The target was a Clan AA aspartic protease from Thermoprotei.

Target sequence: MVGRVYIPIECTRFVESFSGKVPALRVKFYNFLGEELGPLDIPIDTGFSGSIMVETEEYDFFRVGELPRELWRTYRTLTGPLPMRTARAILEVGGKKLEVFVESPYYGGGKRLVGREVLSQLVLVLDSINYETCIAETGEK

Starting minibinder: DEEREARLLALAEELFEASSEEAMRAVAERLVEEFGPDAERIVETPEGIRVGVRLRADDDGYIEYLVAIRLPDGRVRNIAGRIRR

In silico complex, binder last:
């Protein structure tokens, strides 16, 4: 027997975006004081190299875990550098809890994104025909 | 236990009341000595004060600390830093 198979464990429907339906993950957050936010369906963005971006108003929930300013991250964008407010939090996704950084643009304008720092810890199947993102396990056939 | 939680709360209060960076470091060192180098704890008092403490050793010989407090009226403060192990 040769080959790897992918066995879906939990699937989440795509969400509506201005550009149409986009893949998303269902997640919960716990801030530094153990308070829960969610569940939320947050779009996946493989072009975002960070962990989690949230909207400006949502970031206030995470301020209890905010890092010292010298550790805040900056991303390069087409319009220039994008400095981010940055906080530690816990993300629950697919039954797992992960330590993450939750970020929001310093000057405002944040949106909900799951980035590669989280995505790299998951096996994902994107089923665009059925509009589902599935967290999967690997096996052998 | 209750006694360790009371000690944690007292050290957190001292940290937030520290008037200088040197004083904050001294309190943080005692916090690490008593609870670290790796600890994560959330404590809530009957009065509704919630305190979170995270101590985590890193690979370069420091211990990171993050301490946060929420008061019953909803105000939130945090202090973060690093001390040498």
């Amino acid at each position: 027997m040769v080959g790897r198979v992918y066995i879906p464990i939990e699937c989440t429907r795509f969400v509506e975006s201005f550009s149409g339906k986009v893949p998303a993950l269902r997640v919960k957050f716990y801030n530094f004081l153990g308070e829960e936010l969610g569940p939320l369906d947050i779009p996946i963005d493989t072009g975002f190299s960070g962990s989690i971006m949230v909207e400006t108003e949502e970031y206030d929930f995470f301020r209890v875990g905010e890092l010292p300013r010298e550790l805040w991250r900056t991303y390069r964008t087409l319009t220039g550098p994008l400095p981010m407010r940055t906080a530690r939090a816990i993300l629950e996704v697919g039954g797992k809890k992960l330590e993450v950084f939750v970020e929001s643009p310093y000057y405002g304008g944040g949106k909900r994104l799951v980035g590669r720092e989280v995505l790299s810890q998951l096996v994902l199947v994107l089923d665009s025909i059925n509009y589902e993102t599935c967290i999967a396990e690997t096996g052998e056939k | 236990d209750e006694e360790r939680e009371a000690r944690l709360l007292a050290l957190a209060e001292e940290l937030f009341e520290a008037s200088s960076e040197e004083a904050m470091r001294a309190v943080a060192e005692r916090l690490v000595e008593e609870f670290g180098p790796d600890a994560e704890r959330i404590v809530e008092t009957p009065e509704g004060i919630r305190v979170g403490v995270r101590l985590r050793a890193d690979d370069d010989g420091y211990i990171e600390y993050l301490v946060a407090i929420r008061l019953p009226d909803g105000r939130v403060r945090n202090i973060a830093g690093r001390i040498r192990r």

All structures and outcomes here were computed, by predicting each complex and assessing its interface, and none was measured.

Against the target, changing the binder's arginine 50 to serine and leucine 66 to tryptophan made for a far worse predicted binder. On neighbouring strands, Arg50 had hydrogen-bonded to the backbone of target Leu33, and Leu66 had rested on target Phe32 and Gly65. The mutant could not be placed reliably, and the starting design remained the current lead.

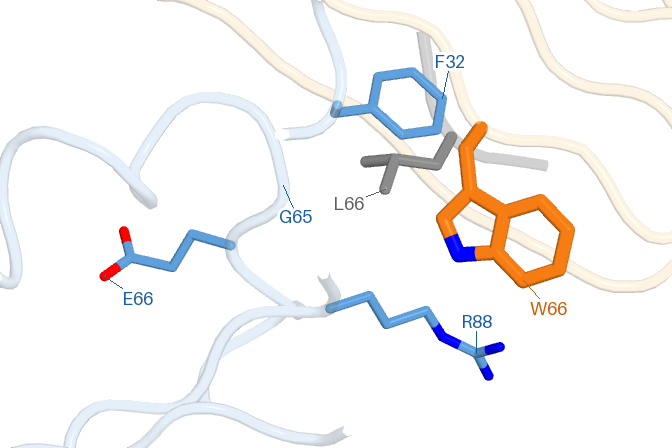
Leucine 66 to tryptophan is shown near target Phe32, Gly65 and Arg88, with the old side chain gray, the new one orange and target residues blue. Each close-up shows one of several predicted models, with close polar atoms joined by dashes; the text counts only contacts that most of the models share.

With the current lead as the baseline, glutamate 40 to leucine with leucine 66 to arginine sharply lowered predicted affinity. Loop residue Glu40 had lain near the like-charged target Glu99, but removing that charge did not yield a credible complex. Arg66 may have been repelled by target Arg88.

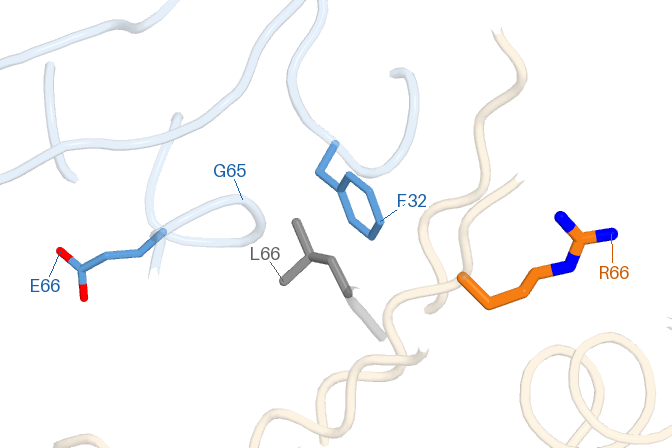
Leucine 66 to arginine is overlaid on the earlier pose, beside target Phe32, Gly65 and Glu66.

Glycine 52 to valine with asparagine 78 to alanine likely made the binder looser than the current lead. Ala78, on the fourth strand, could not replace the amide's hydrogen bonds to the backbone of target Arg63, Val64 and Glu66. The binder also shifted: Val52 met target Pro68, whereas the glycine had grazed target Phe32 and Leu33.

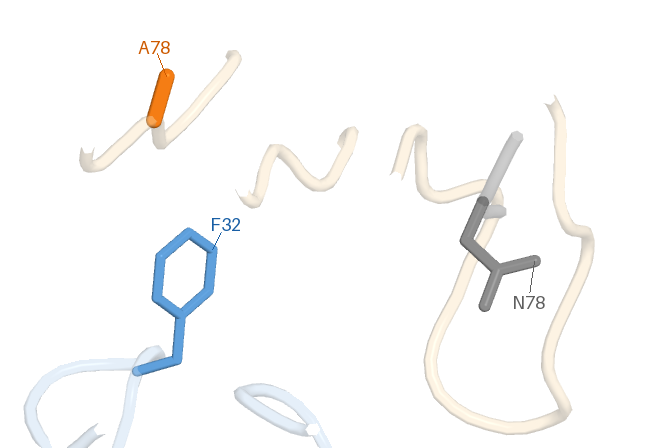
Asparagine 78 to alanine appears near target Phe32, with the old binder overlaid on the mutant's pose.

Arginine 50 and glycine 52 were both changed to alanine, and severe impairment of predicted binding followed. No dependable pose emerged. Losing the arginine's hold on target Leu33 was a plausible cause, though this mutant did not separate the changes.

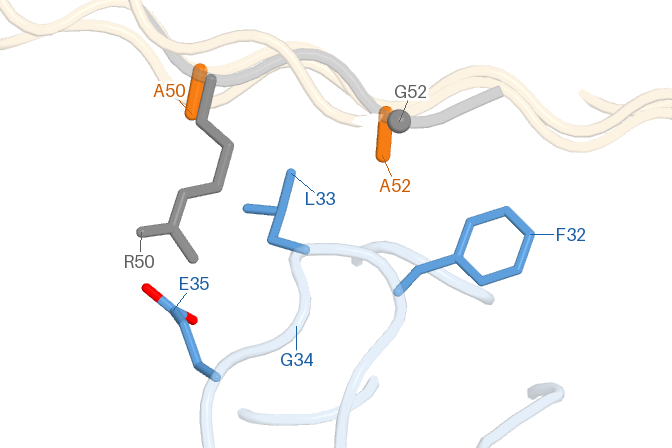
The changes to alanine at 50 and 52 appear with target Phe32, Leu33, Gly34 and Glu35.

With arginine 70 to methionine, the binder was predicted to bind more weakly than the current lead. Arg70, on the third strand, had formed a salt bridge with target Glu35. Methionine offered length without charge, and the binder's placement became uncertain.

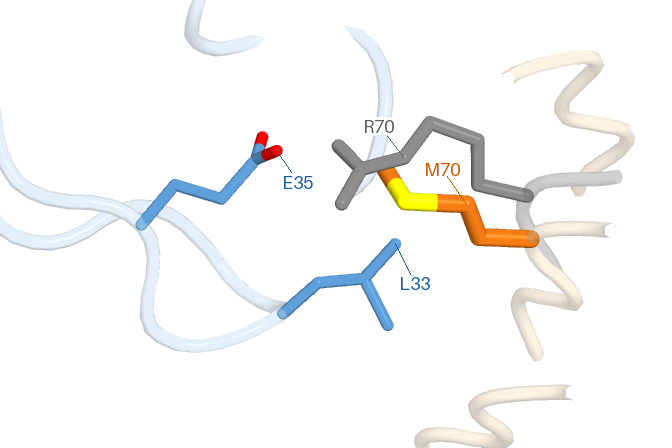
Arginine 70 to methionine is shown beside target Leu33 and Glu35.

Arginine 50 to lysine with arginine 54 to phenylalanine made for a far better predicted binder. On the second strand, Arg54 had paired with target Glu99 but pressed against the positive target Arg88. Phe54 gave up that salt bridge and kept the packing on target Phe32 and Arg88, presumably without the repulsion. Lys50 traded contact with target Leu33 for a salt bridge to target Glu35. Neither change could be credited alone, and both entered the current lead.

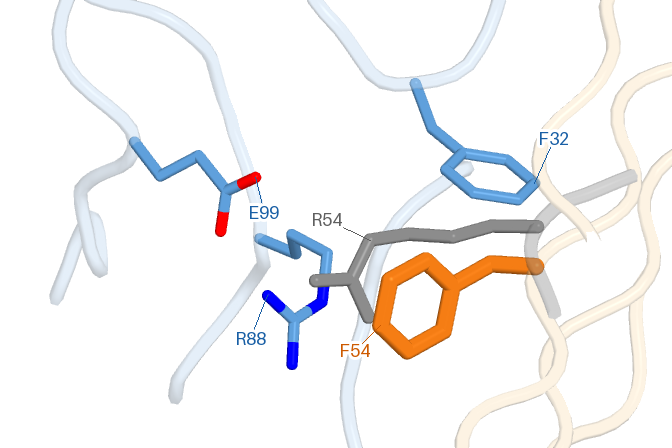
Arginine 54 to phenylalanine is shown with target Phe32, Arg88 and Glu99.

From this new baseline, arginine 70 to isoleucine greatly lowered predicted affinity. Again an uncharged replacement left no reliable complex, suggesting that hydrophobic bulk could not stand in for the salt bridge to target Glu35.

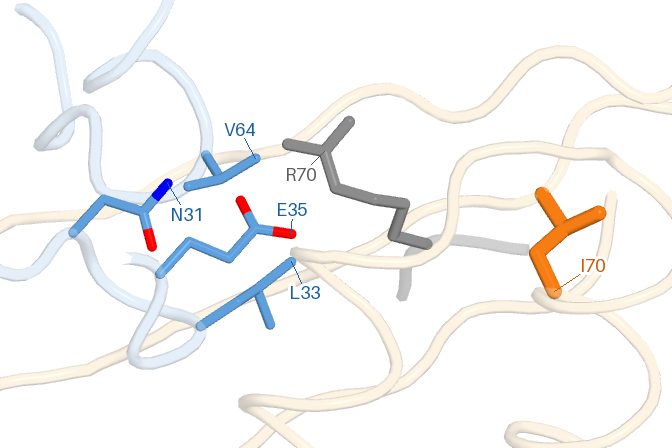
Arginine 70 to isoleucine is overlaid on the earlier pose, near target Leu33 and Glu35.

Leucine 66 to valine likely made the binder much looser than the current lead. Its pose was unresolved. The shorter, branched valine may have failed to reach target Phe32 and Gly65 as leucine had.

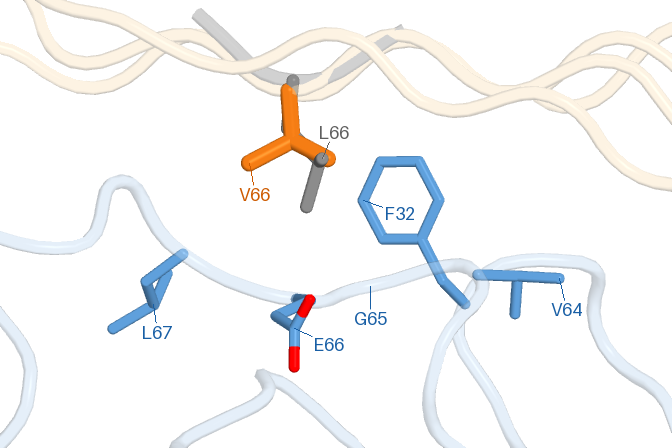
Leucine 66 to valine appears with target Phe32 and the Val64 to Leu67 loop.

The binder was changed by arginine 56 to glycine and asparagine 78 to histidine, and modelled binding was badly impaired. Arg56 had paired with target Glu99, and Asn78 had bonded to the backbone of target Arg63. Removing both polar anchors perhaps explained why no convincing complex formed.

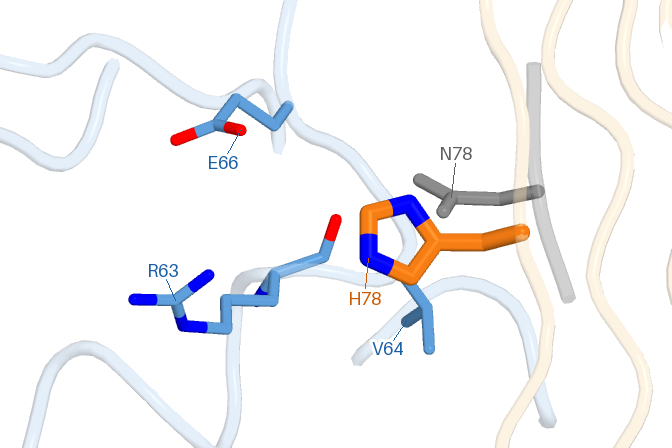
Asparagine 78 to histidine is shown near target Arg63, Val64 and Glu66.

The mutant with phenylalanine 54 to tryptophan was expected to bind far more weakly than the current lead. The larger ring still lay against target Phe32 and Arg88, but salt bridges from binder Arg56 to target Glu99 and from binder Glu64 to target Arg88 disappeared. Its bulk apparently disturbed these pairs, outweighing contacts gained on the fourth strand.

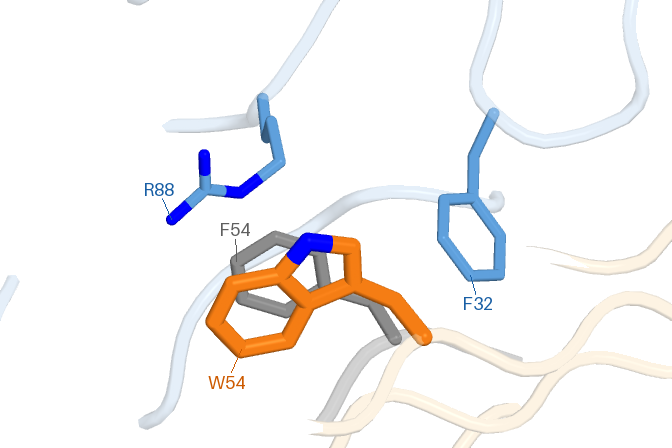
Phenylalanine 54 to tryptophan appears beside target Phe32 and Arg88.

Against the target, leucine 66 to glutamine made for a better predicted binder. Gln66 still touched target Phe32, and its amide added hydrogen bonds to target Arg88 and the backbone of target Gly65 and Glu66. The site seemed to offer polar partners that leucine could not satisfy. Gln66 joined the current lead.

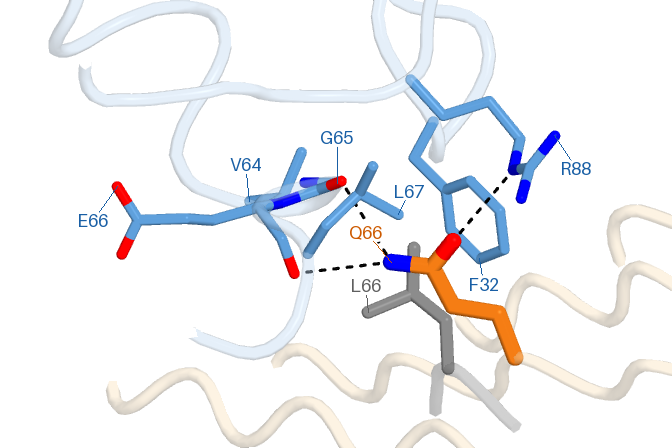
Leucine 66 to glutamine is shown among target Phe32, Gly65, Glu66 and Arg88.

Relative to the current lead, glycine 52 to phenylalanine with valine 53 to isoleucine steeply lowered computed affinity. Both second-strand residues had only brushed target Phe32. The mutant found no trustworthy pose, possibly because a ring at 52 had too little room.

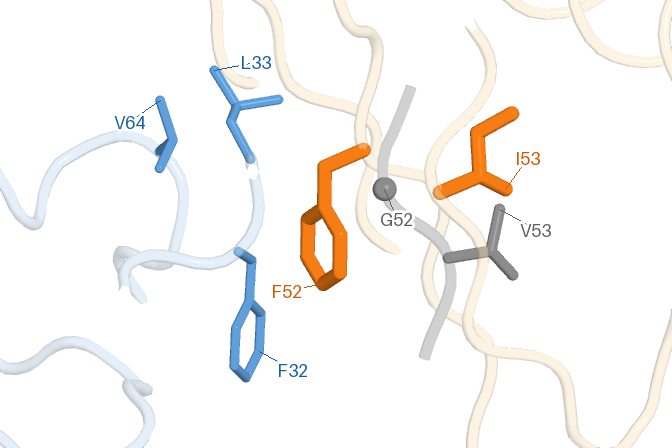
Glycine 52 to phenylalanine and valine 53 to isoleucine appear with target Phe32, Leu33 and Val64.

Aspartate 60 to glutamate likely left the binder neither tighter nor looser. Neither acid made lasting contact with the target from this loop position, and the change was not kept.

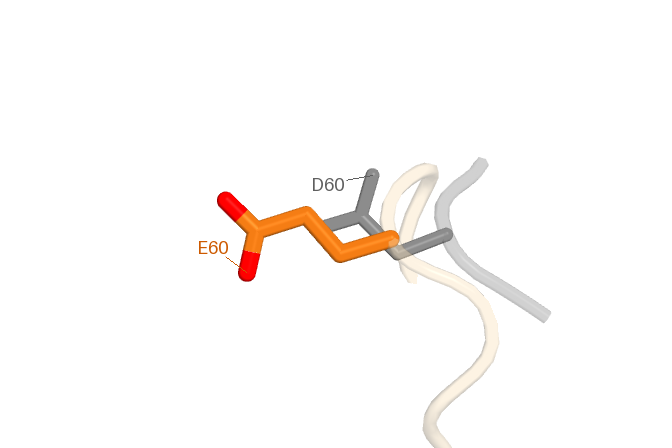
Aspartate 60 to glutamate is shown, with no target residue close enough to draw.

Phenylalanine 54 was changed to leucine and alanine 80 to lysine, and a large impairment of predicted binding followed. Leu54 retained contact with target Phe32 and Arg88, though without an aromatic face. On the fourth strand, Lys80 touched target Leu67 as well as Pro68, but brought positive charge near target Arg88, as binder Arg56 now did too. Either change could have been responsible.

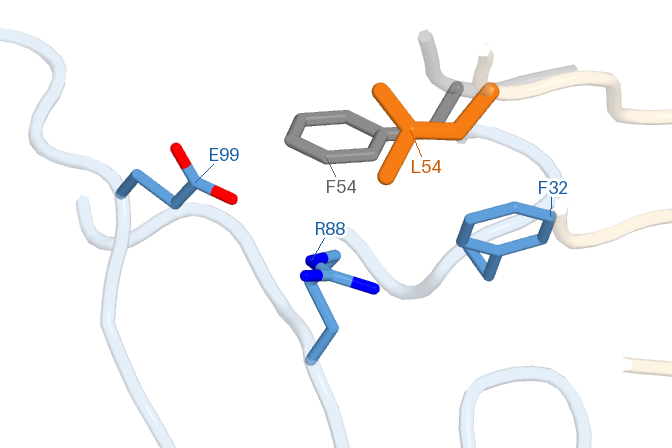
Phenylalanine 54 to leucine appears with target Phe32, Arg88 and Glu99.

With glutamate 64 to alanine and alanine 80 to asparagine, the binder was modelled to bind more weakly than the current lead. Asn80 stayed against target Pro68, so the likelier cause was the lost salt bridge between third-strand Glu64 and target Arg88.

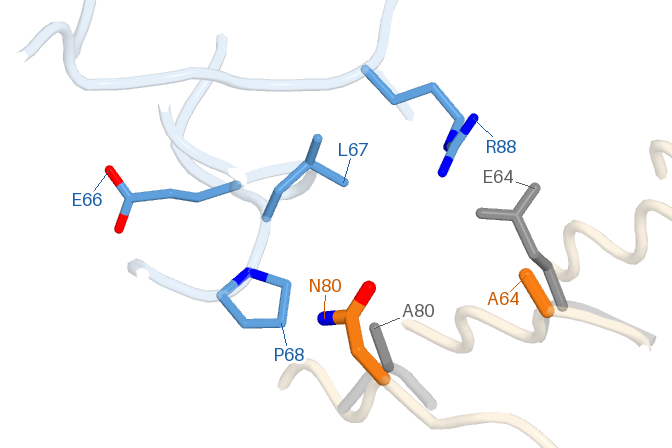
Glutamate 64 to alanine and alanine 80 to asparagine are shown near target Leu67, Pro68 and Arg88.

Glycine 52 to alanine made for an essentially unchanged binder in the prediction. The new methyl group settled against target Phe32 and Leu33, while binder Lys50 exchanged its salt bridge to target Glu35 for a hydrogen bond to the backbone of target Leu33. Gain and loss may have cancelled, and Gly52 was retained.

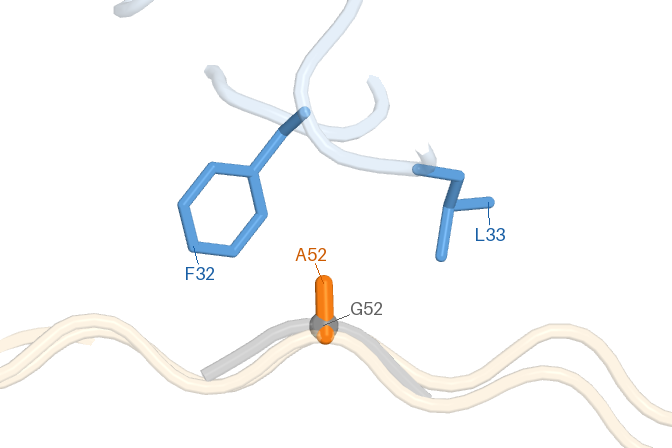
Glycine 52 to alanine appears beside target Phe32 and Leu33.

With the current lead as the baseline, phenylalanine 54 to valine with asparagine 78 to histidine greatly lowered expected affinity. Val54 still met target Phe32 and Arg88, but His78 only skimmed the target loop, losing the backbone hydrogen bonds to Val64 and Glu66. Both the smaller side chain at 54 and the missing amide may have contributed.

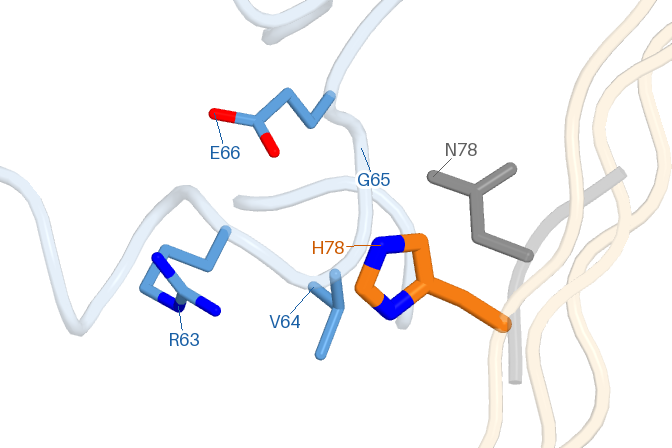
Asparagine 78 to histidine is shown along target Arg63 to Glu66.

Glutamate 40 to lysine with glycine 52 to phenylalanine likely made the binder far looser. Lysine might have complemented target Glu99, but no reliable complex was obtained. As in the earlier Phe52 mutant, crowding against target Phe32 and Leu33 was a reasonable suspicion.

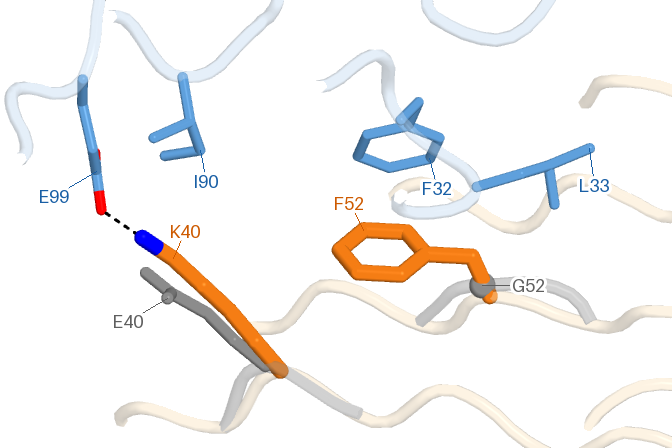
Glutamate 40 to lysine and glycine 52 to phenylalanine appear with target Phe32, Leu33, Ile90 and Glu99.

The binder was changed by alanine 28 to valine and arginine 41 to proline, and predicted binding was enhanced. Neither position, in the second helix and a loop respectively, held steady contact with the target before or after, so the contacts did not explain the gain. Both changes were kept.

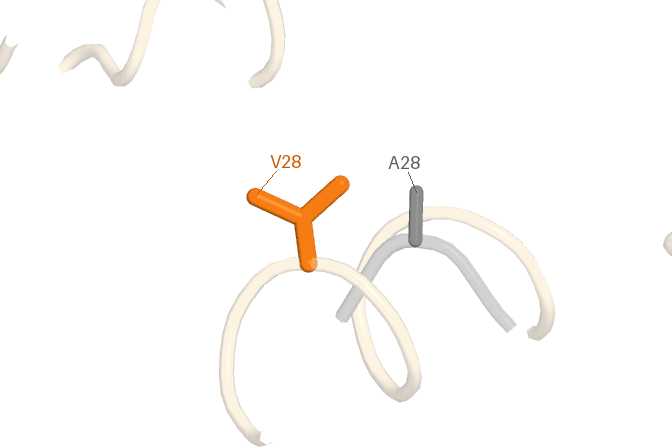
Alanine 28 to valine is shown, with no target residue near enough to draw.

This mutant was the best design overall, predicted to bind far better than the start, and carried Val28, Pro41, Lys50, Phe54 and Gln66.

Final sequence: DEEREARLLALAEELFEASSEEAMRAVVERLVEEFGPDAEPIVETPEGIKVGVFLRADDDGYIEYQVAIRLPDGRVRNIAGRIRR

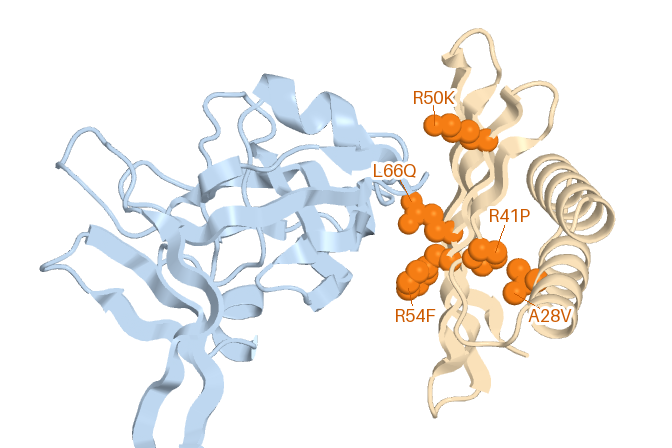
The final complex is shown with the target pale blue, the binder pale orange and side chains that differ from the start as orange spheres.

The predictions favored a binder sheet that covered target Phe32 and Leu33 and met the polar groups around them. Phenylalanine suited position 54, against target Phe32 and Arg88, while amides at 66 and 78 bonded to the backbone of the target's Val64 to Glu66 loop. The preferred charges were complementary: Lys50 and Arg70 for target Glu35, Arg56 for target Glu99, and Glu64 for target Arg88. Nonpolar Ile42, Val76 and Ala80 completed the packing, on target Leu33, Val64 and Pro68 respectively. Single changes argued against tryptophan at 54, valine at 66 and hydrophobic replacements at 70. Paired changes argued, less firmly, against anything larger than alanine at 52, losing the amide at 78, and adding positive charge near target Arg88.